A nanobody against the KH domain of CBG24701

A methionine on one helix of the target lay among several hydrophobic side chains of the starting nanobody. The target was the KH domain of CBG24701, an ankyrin repeat and KH domain-containing protein from Caenorhabditis briggsae. All structures here were predicted, and each outcome reflects how a model scored the interface, with nothing measured.

Target sequence: VKAYEFTVPGKIVSRVIGKSGSNINAVREATLAQIEIDKLCGSKEDDRHITVRGSADVVSMAVNII

Starting nanobody: EVQLVESGGGLVQAGGSLRLSCAASGSTFDTLLMGWYRQAPGKQRVVVASIDIGGLAVYSNSVKGRFTISRDNAKNTVYLQMNSLKPEDTAVYYCWLFDRDYEFYWGQGTQVTVSS

The two are predicted to dock like this:
Amino acid sequence: VKAYEFTVPGKIVSRVIGKSGSNINAVREATLAQIEIDKLCGSKEDDRHITVRGSADVVSMAVNII
Amino acid sequence: EVQLVESGGGLVQAGGSLRLSCAASGSTFDTLLMGWYRQAPGKQRVVVASIDIGGLAVYSNSVKGRFTISRDNAKNTVYLQMNSLKPEDTAVYYCWLFDRDYEFYWGQGTQVTVSS
């Protein structure tokens, strides 16, 4: 199991999550990745920390989609 | 505007094999992934396998080592080779396409029944 962590701008995070989490849930379903987006630890406009967990292939697929 | 047609399902004894096919047509330029999910009666769908344009594939743990997904980019067709089938694999198998807008498209489904 691999974990890959990276930071994306807050506006990008909103698009990735989608309305009521619709987009991020679709990514989880399609790739089988475990995806966590950090709790806000600063301004909501600031970058967000994303963690993607899974096999190497799962992580690669999910990261490329995001 | 994407159309998916599955084939290859049927009845098979436990331990047997089947190969499913799914042909995609229409506006496939925005495709990120294709894959398969299955749905048994009374249960929610579960994604079985996914494959991207470059051939990178992922599998659910329940099928890893037994199923192989592949694609033929020239034909816009994805395949699921299912080996060592078990009765719990019995379900309707749907081909799906996942696009750049995070939308799924599904086919009509093909029944796979594995008898013990």

Numbering runs sequentially along each chain, without an antibody numbering scheme. The methionine, target M61, belonged to a mostly helical surface that included target A26, V27, A30 and I65. The nanobody met it with all three CDRs and part of its framework, where R45 formed a salt bridge with target E29. Every mutation was in the binder and was made on the current lead, the best design up to that point.

Trial 1, A57M in CDR2, was computed to be unfavorable. The alanine had only grazed target D57 and M61, and with methionine the model could not place the binder reliably. The longer side chain may have disturbed the loop, though such faint contacts explained little.

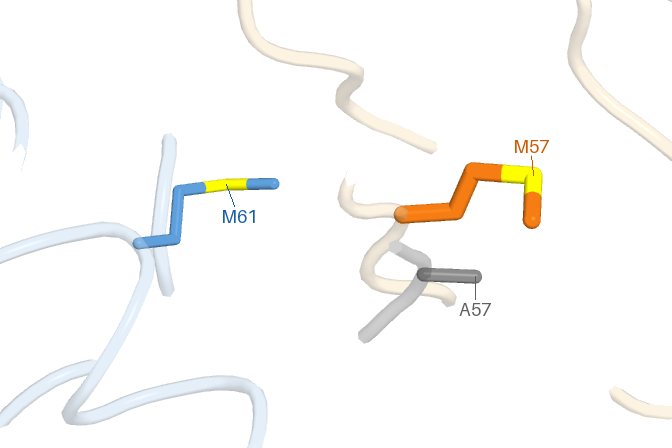
A57M beside target M61, with the old side chain gray, the new one orange and the target's residue blue. Each close-up shows one of several predicted models, with close polar atoms joined by dashes; a bond that most other predictions lack is treated as absent in the text.

In trial 2, D30N in CDR1 left the score about level. Neither the aspartate nor the asparagine held a steady contact with the target, so the lost charge apparently mattered little. The starting design remained the current lead.

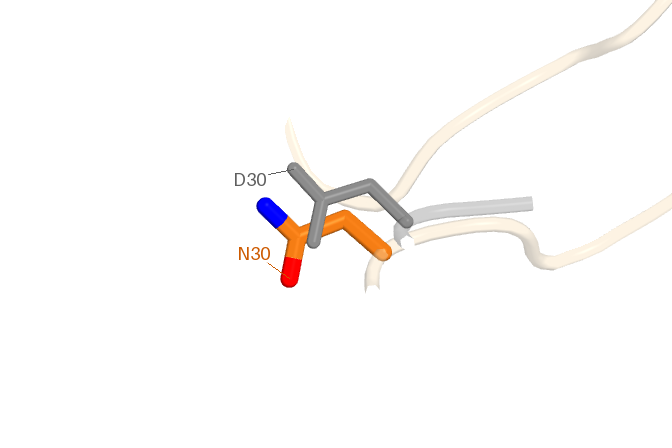
D30N, with no target residue near enough to draw.

Trial 3 combined S50T and L56F in CDR2 with F104T in CDR3, and was computed to be neutral. Threonine kept the serine's hydrogen bond to the backbone of target A30 and its contact with M61, and added packing against A30. Where binder L56 had lain against target D57, S60 and M61, phenylalanine reached only S60. Position 104 lost its hold on target A26 and A30. The salt bridge also disappeared, as did the contacts of binder F98 with target I65 and binder Y102 with target V27. Gains and losses may have cancelled, and none of the mutations was kept.

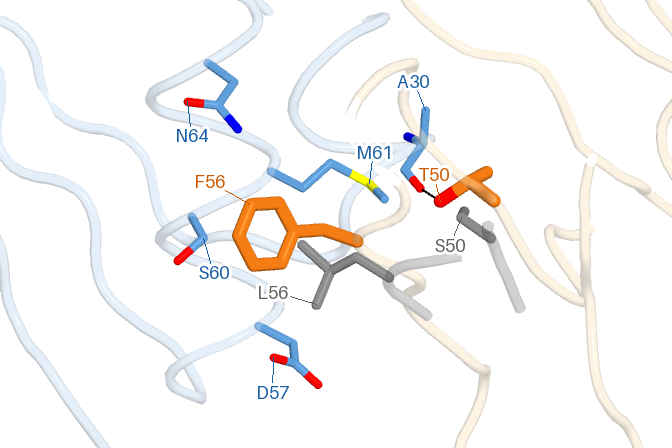
L56F and S50T with target A30, D57, S60, M61 and N64.

L56I, in trial 4, was inferior by the score. The leucine's packing against target D57, S60 and M61 gave way to an uncertain binding pose. Isoleucine is the same size but branches nearer the backbone, which suggested that shape mattered here as well as hydrophobicity.

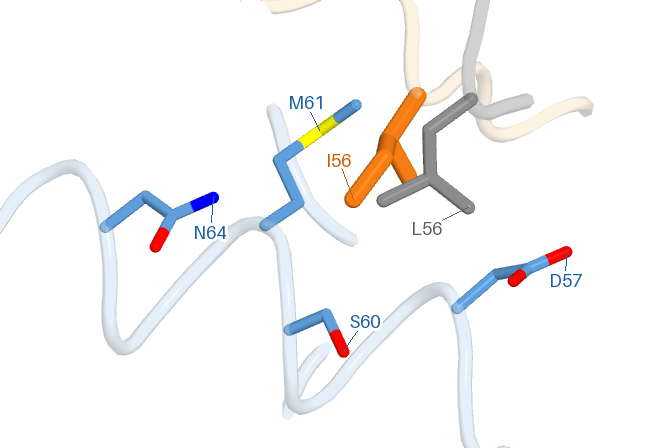
L56I with target D57, S60, M61 and N64.

Trial 5 introduced S50E, which was computed to be unfavorable. The serine had hydrogen bonded to the backbone of target A30 while touching M61, and the variant had no dependable pose. A long, charged side chain without a hydroxyl was probably ill suited to this close, largely nonpolar spot.

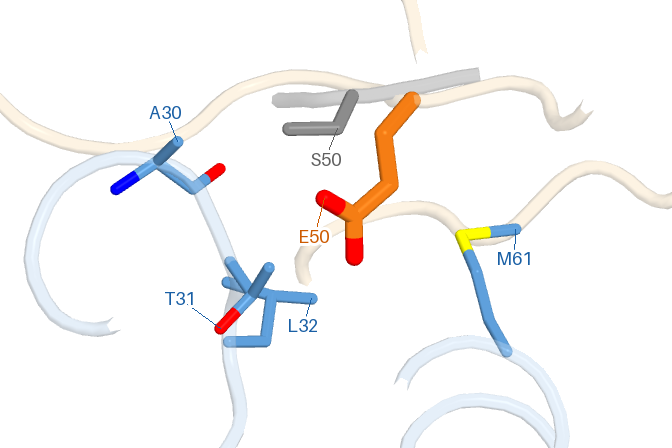
S50E with target A30, T31, L32 and M61.

Trial 6 tested F29D in CDR1, and the variant was superior by the score. Neither residue made steady contact with the target, so direct contacts did not explain the gain, although an effect on loop shape was possible. F29D was carried forward, and in this new current lead binder Y102 formed a hydrogen bond to the backbone of target I65.

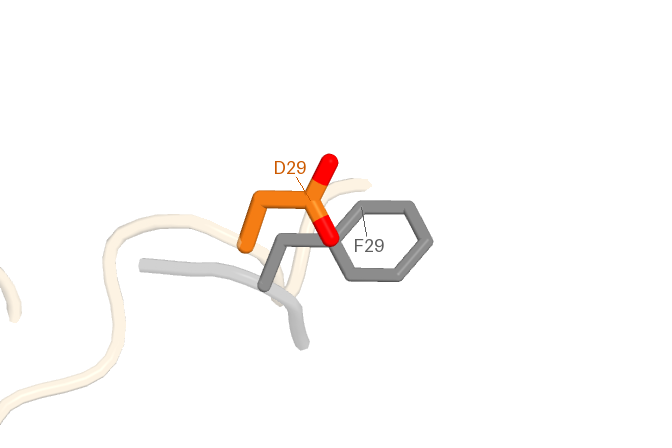
F29D, with no target residue within drawing range.

In trial 7, S50I and Y59G in CDR2 together with F98V in CDR3 were computed to be strongly unfavorable. Binder S50 had supplied its hydrogen bond, Y59 had brushed target L32, and F98 had covered target A26, V27 and A30. No reliable pose remained. The missing hydroxyl at 50, a more flexible backbone at 59 or the smaller side chain at 98 could each have contributed.

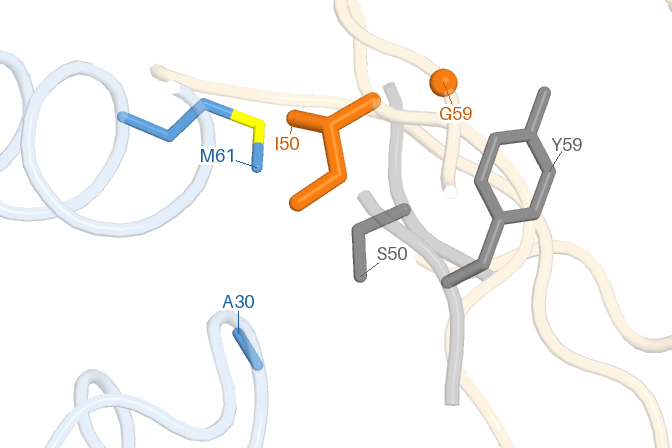
S50I and Y59G with target A30 and M61.

Trial 8 made I51V and V58L in CDR2 and D101N in CDR3, a set that was far inferior by the score. Binder I51 and D101 had only skimmed target M61 and N23, respectively, whereas binder V58 had rested against target D57, V58 and M61. The model could not settle on a pose for the variant. Crowding by the larger leucine was plausible, but was not tested separately.

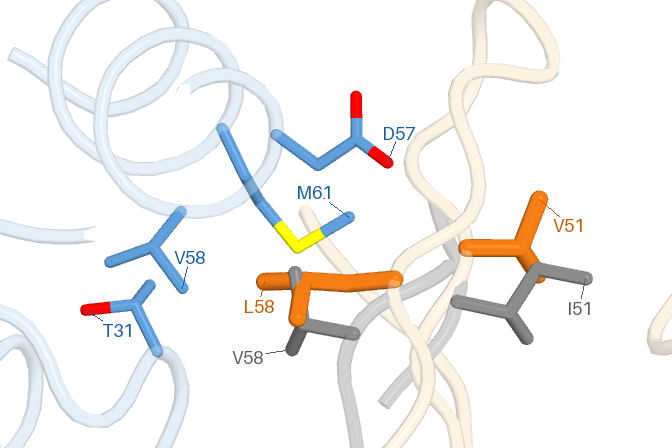
V58L and I51V with target T31, D57, V58 and M61.

S50T on its own, in trial 9, scored about the same as the current lead. Threonine preserved the hydrogen bond to target A30 and the packing against M61, while binder L33 lost contact with A30. The position seemed to accept an extra methyl group with the hydroxyl retained, but the mutation was not adopted.

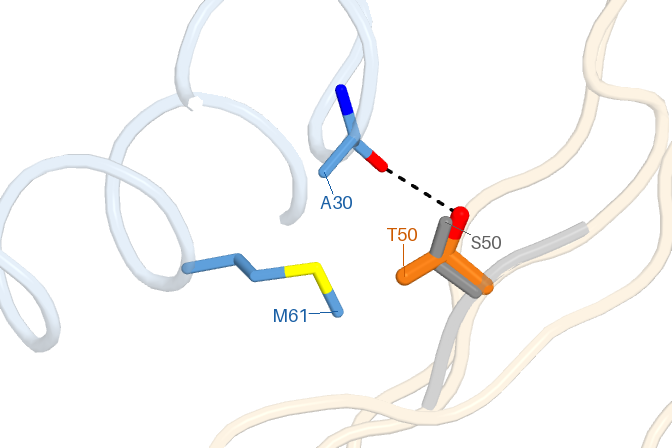
S50T with target A30 and M61.

Trial 10, Y102W in CDR3, was computed to be unfavorable. The tyrosine had lain against target N23 and V27 and hydrogen bonded to the backbone of I65. With tryptophan the pose became uncertain, perhaps because the larger ring system, lacking a hydroxyl, could not reproduce that combination.

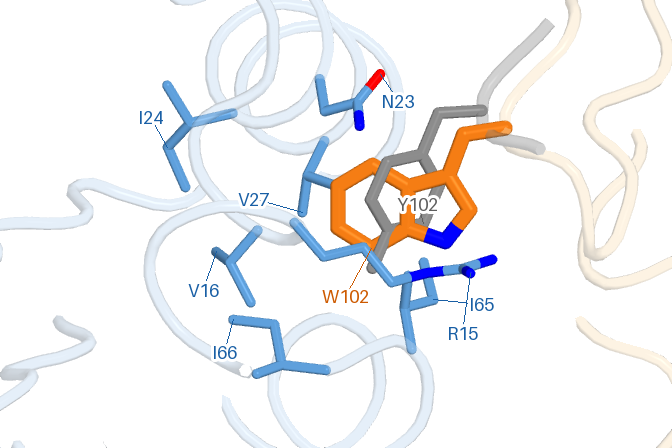
Y102W among target V16, N23, V27 and I65.

In trial 11, L33F in CDR1 was far inferior by the score. The leucine had nestled among target A30, M61 and I65, and phenylalanine left no trustworthy pose. A rigid ring was probably too bulky for that space.

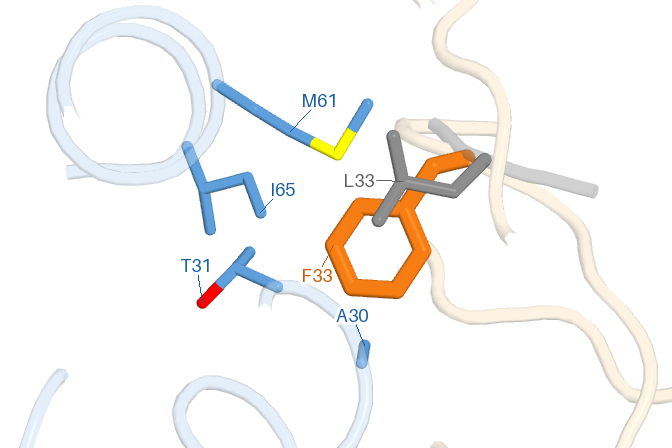
L33F with target A30, T31, M61 and I65.

Trial 12 brought F98L in CDR3, which was computed to be favorable. The phenylalanine had packed against target A26, V27 and A30, while leucine only lightly touched A26, A30 and I65. Lighter contact did not itself account for the gain, though a smaller side chain may have let its neighbors sit more comfortably. F98L joined F29D in the current lead.

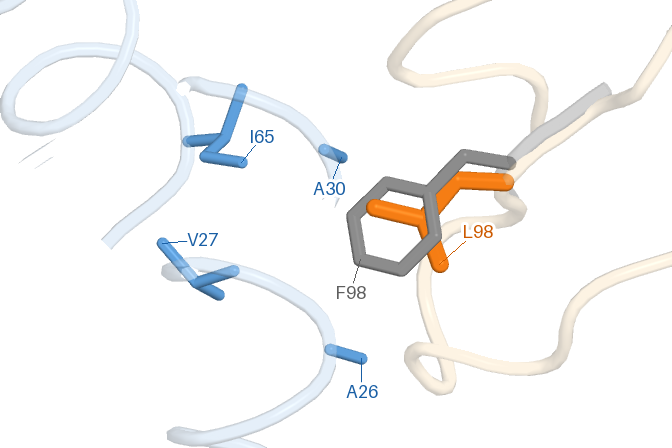
F98L with target A26, V27, A30 and I65.

For trial 13, the combination of L32F, L56R and Y102N was computed to be strongly unfavorable. It altered a contact in each CDR: binder L32 on target I65, binder L56 beside target M61, and binder Y102 with its ring packing and hydrogen bond. The variant could not be placed with confidence. Added bulk, a new charge and a lost ring were all possible causes.

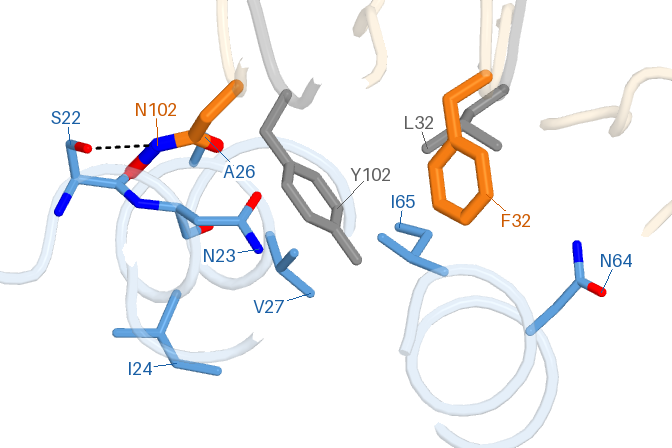
Y102N and L32F with target N23, A26, V27, N64 and I65.

Trial 14 repeated L33F, now alongside F98L, and it was far inferior by the score. The leucine at 33 had still touched target M61 and I65, and the variant again lacked a reliable pose. Shrinking residue 98 had apparently made no room for a ring here.

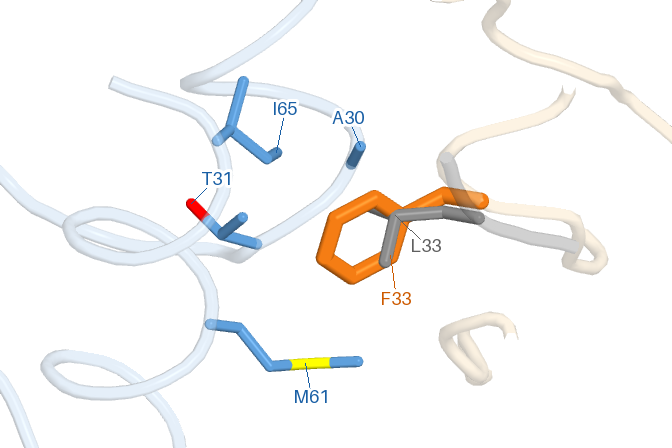
L33F in the F98L background, with target A30, T31, M61 and I65.

Trial 15 joined L33F with L56N and Y59R, and the result was computed to be strongly unfavorable. Both leucines had packed against target M61, while the tyrosine had been marginal to target L32. No convincing pose emerged. L33F alone had caused a similarly large drop, so little could be learned about the two polar substitutions.

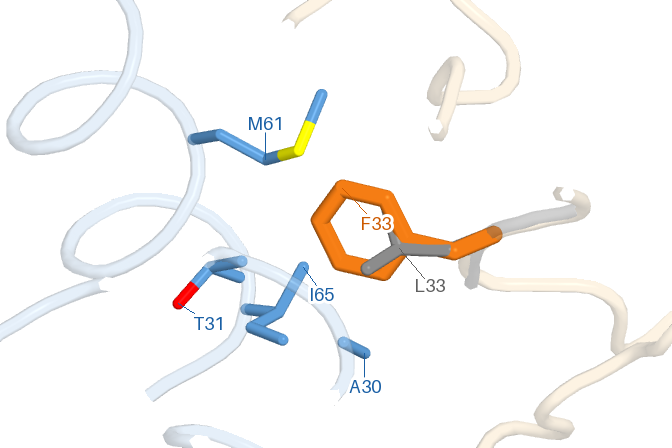
L33F, with the variant laid onto the earlier design's pose, near target A30, T31, M61 and I65.

In trial 16, S50T with D101T and F104E in CDR3 was superior by the score. Binder T50 kept the backbone hydrogen bond and packed against both target A30 and M61. Position 101 went from grazing target R15 and N23 to grazing only N23, and E104 retained the phenylalanine's contact with target A26 but not A30. Target E29 lost both its salt bridge to binder R45 and its contact with binder V47. S50T alone had been neutral on an earlier lead, and the gain could not be assigned to any one mutation. All three were kept.

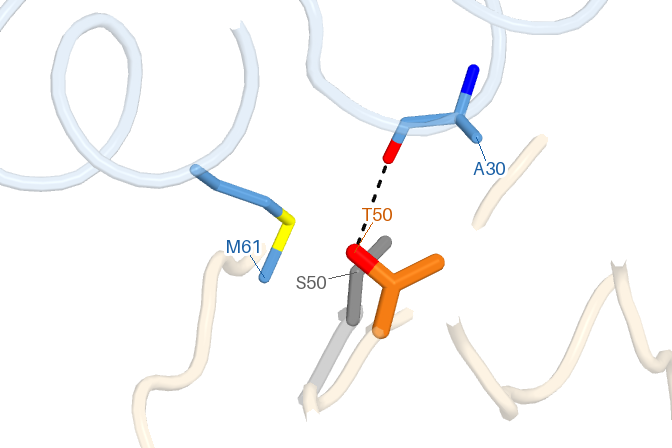
S50T in the triple variant, with target A30 and M61.

The best design overall carried F29D, S50T, F98L, D101T and F104E. It was far superior to the start by the score, although its predicted interface was only moderately confident.

Best design: EVQLVESGGGLVQAGGSLRLSCAASGSTDDTLLMGWYRQAPGKQRVVVATIDIGGLAVYSNSVKGRFTISRDNAKNTVYLQMNSLKPEDTAVYYCWLLDRTYEEYWGQGTQVTVSS

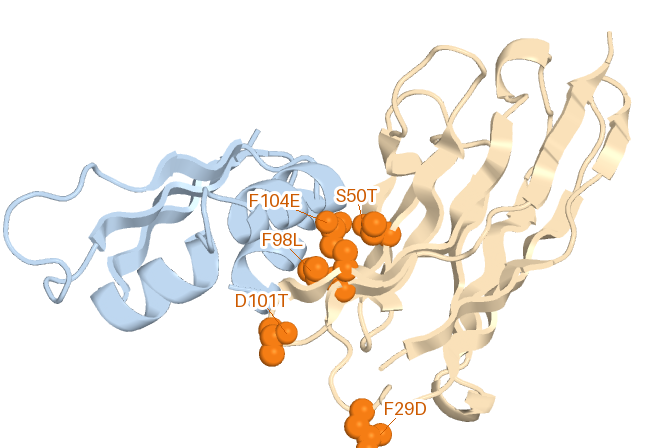
The whole final complex, with the target pale blue, the binder pale orange and the side chains that differ from the start as orange spheres.

The predictions favored a closely fitted hydrophobic surface over target A30, M61 and I65. On the binder this meant leucines at 32, 33 and 56, valines at 47 and 58 and tryptophan at 96, though of these only 33 and 56 were varied alone. Two hydrogen bonds to the target backbone accompanied the packing: serine or threonine at binder 50 reached target A30, and tyrosine at 102 reached target I65 while lying against V16, N23 and V27. Leucine was preferred to phenylalanine at binder 98, and aspartate to phenylalanine at 29, away from the interface. Neither a ring at binder 104 nor the salt bridge to target E29 appeared essential. The changes to avoid, by these predictions, were phenylalanine at binder 33, glutamate at 50, isoleucine at 56, methionine at 57 and tryptophan at 102.